The target is a GAF domain-containing protein from Gammaproteobacteria.

Target sequence: MDTQQITEKLAALKKKQGQILEAWQKTGNKSLIQFIIEIMPKAMKAERCSIYIVDPTRSDAWIQSGTGLTEKQVTIPLETSSIVGQVIKTGTYKVEEDLEDKVGAHVAAAAKTGFVVRNVLCVPVHSTKEAKVIGAIQMLNKFGGGYTEDDRKMLERLAGVLQTSIEQMYQRQELLNISNEMELMILNLERQLIKANLQKS

Starting nanobody, numbered sequentially along the chain: EVQLVESGGGLVQTGDSLRLSCAASGSSRPFDIMAWFRQAPGKQRELVARVVHDGSTQYADFAKVRFTISRDTAKQTVYLQMSSLRPEDTAVYYCAVLLDYTDYWGQGTQVTVSS

All structures and binding effects here are model predictions, and experiments might show something different.

## Design 1: D32S

The binder's D32, in CDR1, rests against T90 of a target helix. Replacing it with serine is predicted to improve binding. S32 keeps that contact and adds a hydrogen bond to the backbone of target K89, although binder V52 loses touch with target T92. A small hydroxyl probably suits this backbone better than a carboxylate does. This design becomes the incumbent, the best so far and the base for further edits.

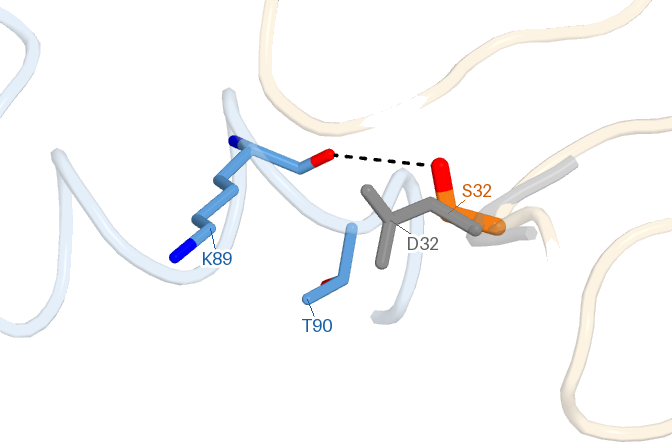
D32S beside target K89 and T90, with the old side chain gray, the new one orange and target residues blue. Throughout, dashed lines are the polar contacts of just the one model drawn; the text goes by what most predictions agree on, which may be fewer bonds.

## Design 2: I33T + V97A + Y101D

Binder I33 grazes target T90, H126 and V133, and V97 grazes A131. In CDR3, Y101 lies against target L78, E79, I88 and K89 and hydrogen-bonds to the L78 and G85 backbones. The combination is predicted to be severely damaging, with no reliable binding pose. Placing a negative charge near L78, E79 and I88 may be costly, but any of the three edits could be responsible.

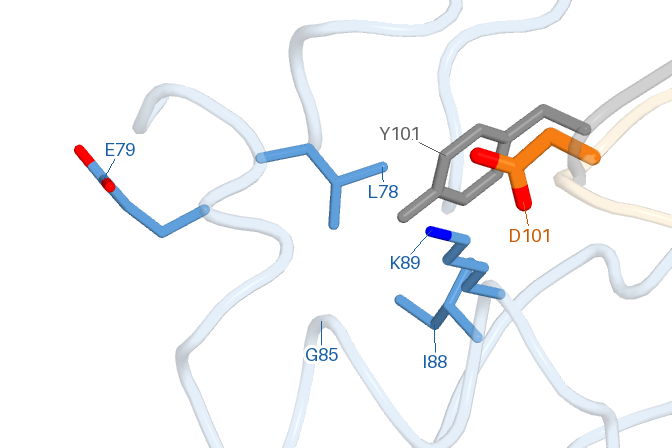
Y101D with target L78, E79, G85, I88 and K89.

## Design 3: S28T + R29L + L98I

Binder S28 has no lasting target contact, R29 sits near the like-charged target K89, and L98 touches target A131 and K132. Together these edits are predicted to impair binding greatly. The model cannot place the nanobody with confidence, and the old contacts do not reveal why.

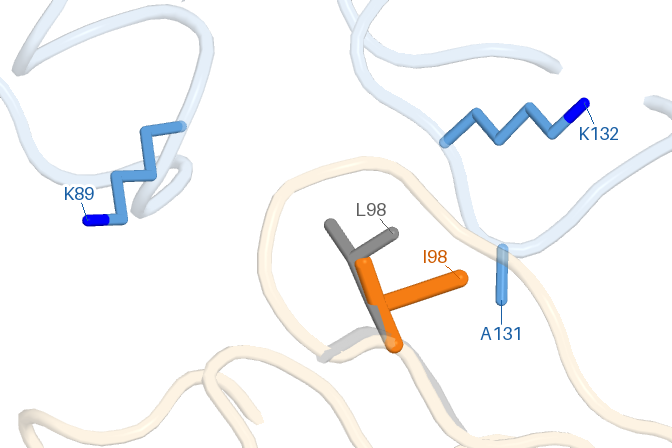
L98I overlaid on the incumbent's pose, near target K89, A131 and K132.

## Design 4: A96W

A96, at the base of the binder's CDR3, only brushes target A131. Tryptophan here is predicted to be highly damaging. No dependable pose emerges, perhaps because the large ring has no room beside the target loop.

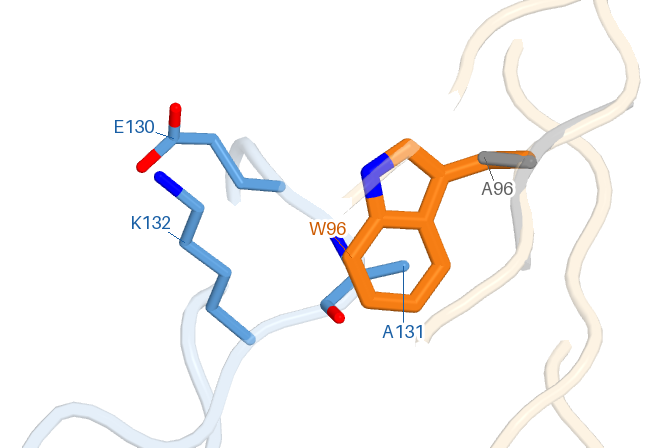
A96W overlaid on the incumbent's pose, near target E130, A131 and K132.

## Design 5: L98V

This edit shortens the binder leucine that lies against target A131 and K132. The change is predicted to be advantageous. V98 retains both contacts, framework L47 gains packing and a backbone-to-backbone hydrogen bond with target T128, and V52 reaches target G91. Binder D103, however, gives up its A131 contact and its salt bridge to K132. The smaller side chain may let the target loop settle closer to the framework. The incumbent now carries D32S + L98V.

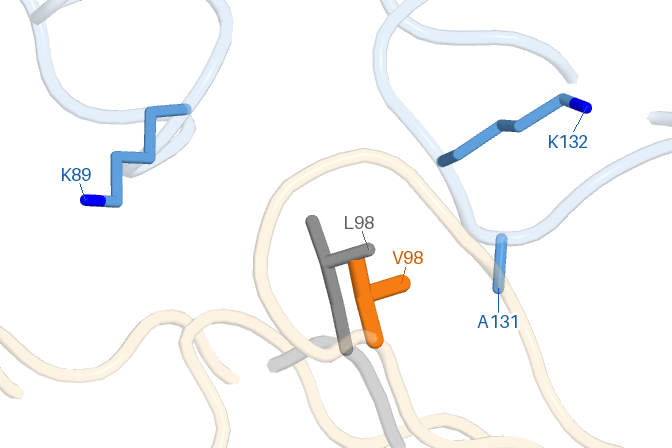
L98V with target K89, A131 and K132.

## Design 6: Y101F

In the incumbent, Y101 contacts target L78, I88 and K89 and hydrogen-bonds to the L78 backbone. Removing its hydroxyl is predicted to be tolerated, leaving binding about the same. F101 keeps all three packing partners without the hydrogen bond, which suggests that the bond adds little. The incumbent stays.

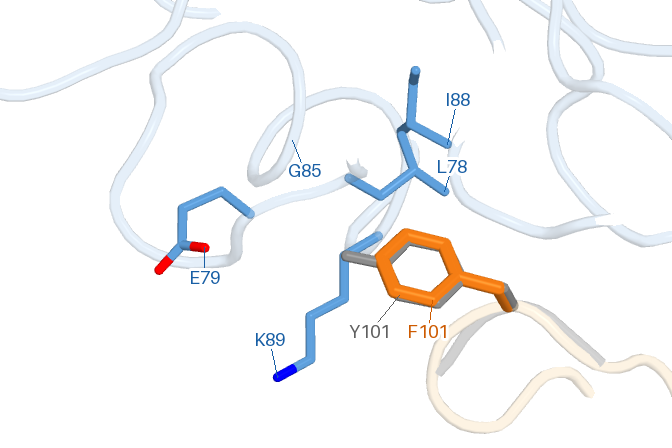
Y101F with target L78, E79, G85, I88 and K89.

## Design 7: A96Y

Tyrosine replaces the binder alanine that skims target A131. It is predicted to impair binding sharply, and the pose becomes uncertain. Two aromatic residues have now fared alike here, pointing to a shortage of space.

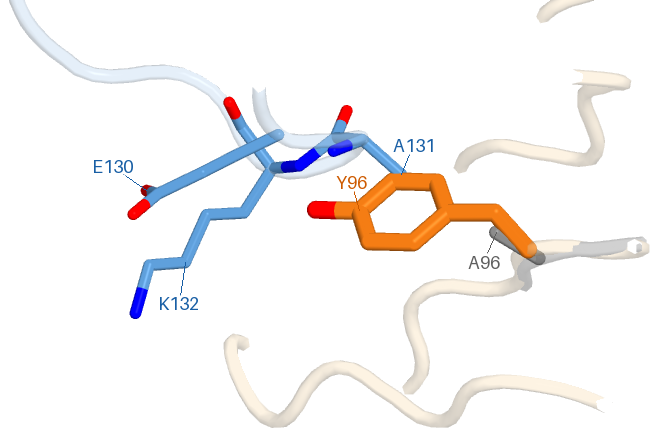
A96Y overlaid on the incumbent's pose, near target E130, A131 and K132.

## Design 8: R50Y

The binder's R50, in CDR2, leans on target H126 and hydrogen-bonds to the backbones of S127 and A131. The swap is predicted to be very damaging, and the model finds no convincing pose. Arginine can donate hydrogen bonds to several backbone carbonyls at once, which a rigid tyrosine probably cannot reproduce.

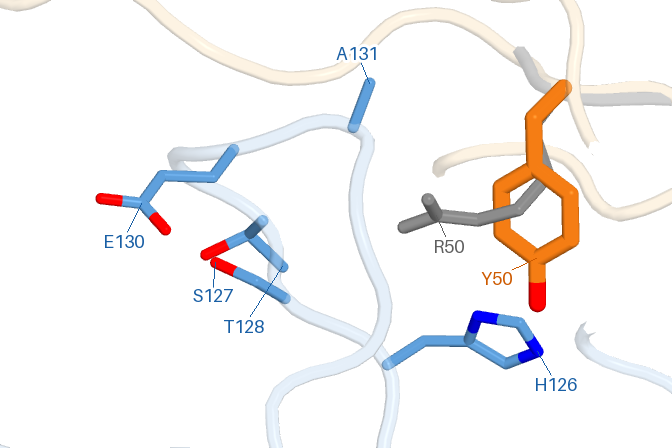
R50Y overlaid on the incumbent's pose, near target H126, S127 and A131.

## Design 9: Y101N

A small amide replaces the binder ring that touches target L78, I88 and K89 and bonds to the L78 backbone. This edit is predicted to be tolerated, with no clear gain or loss. N101 touches only I88, so the ring appears less important than its contacts suggest. The incumbent is retained.

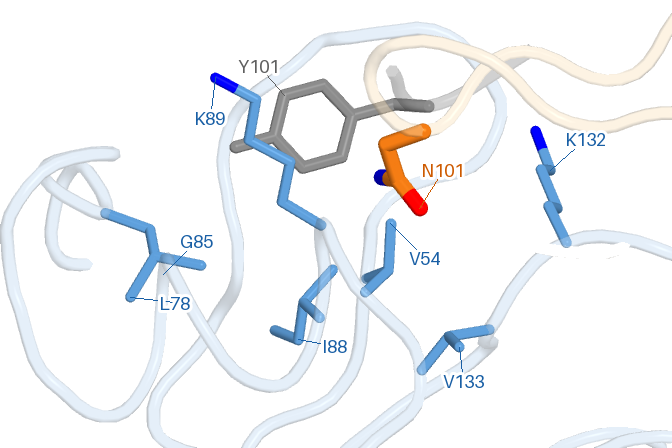
Y101N with target L78, G85, I88 and K89.

## Design 10: D54P

Binder D54, in CDR2, sits against target T92. Proline is predicted to impair binding substantially. P54 makes only glancing contact with T92. That small loss hardly explains the result, and proline may also distort the CDR2 turn.

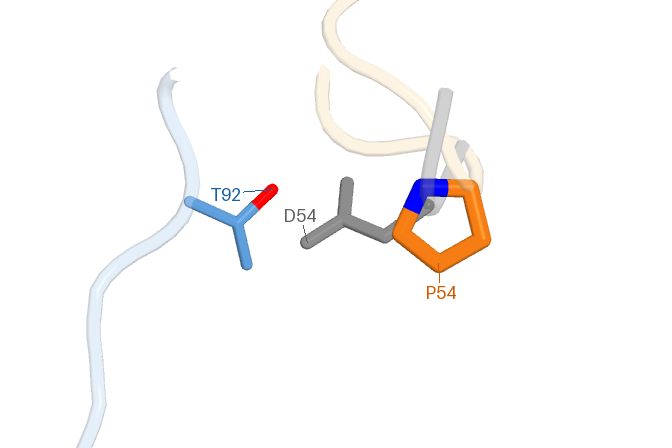
D54P beside target T92.

## Design 11: S32Y + H53L + V98Q

Binder S32 bonds to the target's K89 backbone and touches T90, H53 grazes T90 and T92, and V98 meets A131 and K132. The set is predicted to be severely damaging, leaving no trustworthy pose. It enlarges two positions where smaller residues helped, so crowding is plausible, though no single edit can be blamed.

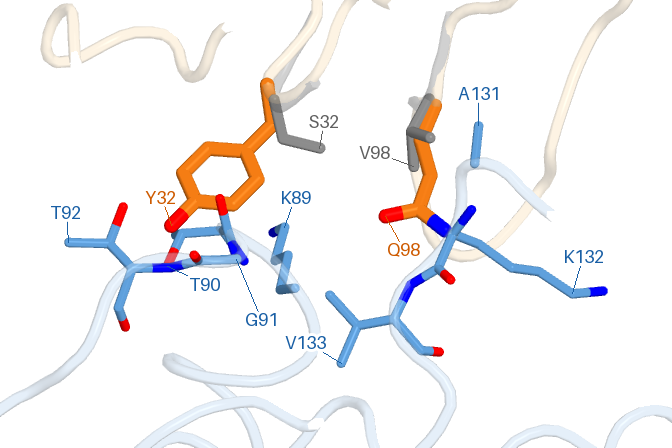
V98Q + S32Y overlaid on the incumbent's pose, near target K89, T90, A131 and K132.

## Design 12: H53G + Y101F + D103Q

Binder H53 lightly touches target T90 and T92, while Y101 contacts L78, I88 and K89. D103 lies against target K132, close to the like-charged E130. These edits together are predicted to improve binding.

G53 forms a backbone-to-backbone hydrogen bond with T90, and F101 adds target T80 to its partners while losing the bond to L78. Q103 hydrogen-bonds to E130 and to the A131 and K132 backbones. Elsewhere, binder I33 takes over the T90 contact from S32, and Q58 bonds to target H126.

Glycine may allow a closer approach, while glutamine likely trades repulsion for hydrogen bonding. Y101F alone was neutral, so the gain probably involves the other two edits, whose shares cannot be separated. All three enter the incumbent.

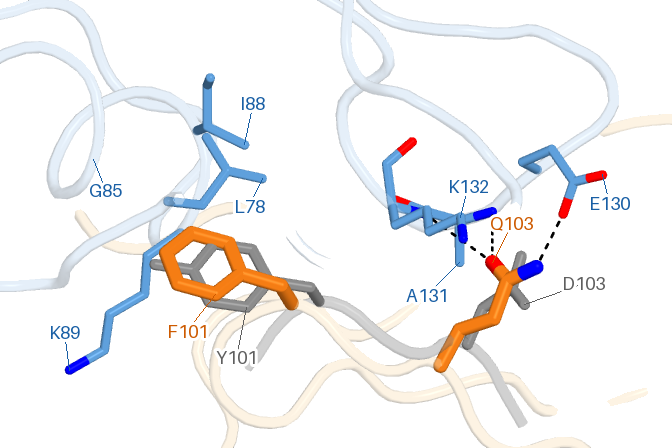
Y101F + D103Q with target L78, I88, K89, E130, A131 and K132.

## Design 13: S32R + I33V + A35F

In the binder's CDR1, S32 bonds to the target's K89 backbone, I33 rests on T90, and A35 just reaches A131. This trio is predicted to impair binding heavily, and no clear pose remains. Arginine near K89 could bring repulsion and phenylalanine could crowd A131, but neither is tested alone.

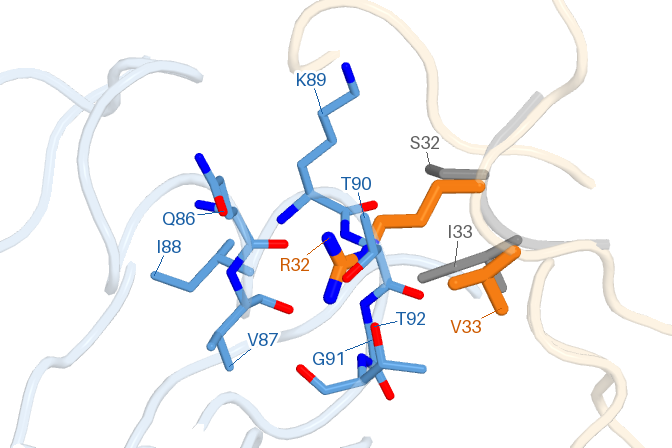
S32R + I33V overlaid on the incumbent's pose, near target K89 and T90.

## Design 14: S32D + D100N + Q103A

Binder S32 bonds to the backbone of target K89, and D100 forms a salt bridge with its side chain. Q103 bonds to target E130, A131 and K132. Changing all three is predicted to be highly damaging. The pose is unresolved, possibly because polar links to both the helix and the loop weaken at once.

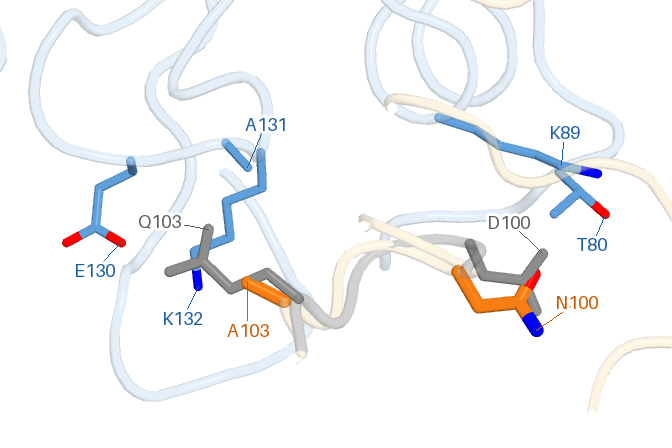
Q103A + D100N overlaid on the incumbent's pose, near target K89, E130, A131 and K132.

## Design 15: I33D

Binder I33 presses against target T90. Aspartate is predicted to impair binding severely and yields no reliable pose. Putting a charge into this nonpolar contact probably costs hydration without supplying a compensating partner.

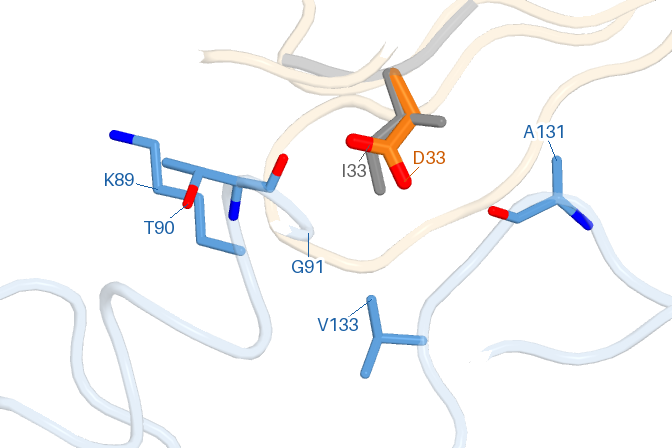
I33D overlaid on the incumbent's pose, near target K89, T90 and V133.

## What the predictions favor

The best design is design 12, carrying D32S + H53G + L98V + Y101F + D103Q. It has a confidently modelled interface and is predicted to bind far better than the starting nanobody.

Final sequence: EVQLVESGGGLVQTGDSLRLSCAASGSSRPFSIMAWFRQAPGKQRELVARVVGDGSTQYADFAKVRFTISRDTAKQTVYLQMSSLRPEDTAVYYCAVVLDFTQYWGQGTQVTVSS

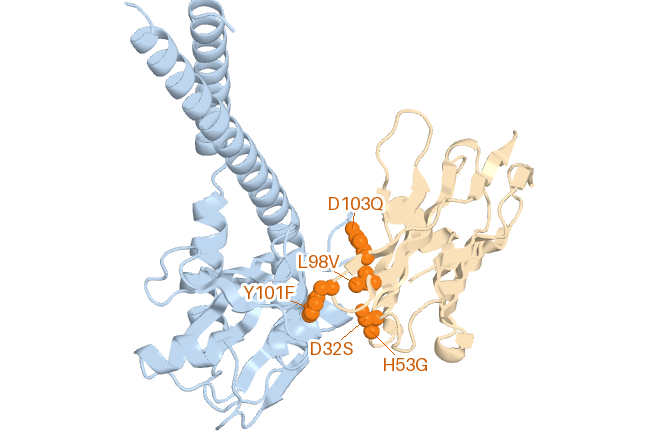
The final complex, with the target pale blue, the binder pale orange and side chains that differ from the start as orange spheres.

Around target K89 to T92, the predictions favor a small hydrogen-bonding residue at binder position 32 and a nonpolar one at 33. The best design also has glycine at 53, D54 against T92 and an acidic D100 paired with K89. Position 101, facing target L78 and I88, accepts tyrosine, phenylalanine or asparagine.

Along the target loop from H126 to K132, the predictions favor arginine at binder position 50 for backbone hydrogen bonds, a small residue at 96 and a compact valine at 98. Framework F37 and L47 supply packing, and the neutral amides Q58 and Q103 add hydrogen bonds. Support for G53, D100 and Q103 comes only from combined edits and modelled contacts.

The clearest things to avoid are large aromatics at 96, tyrosine at 50, proline at 54 and a negative charge at 33.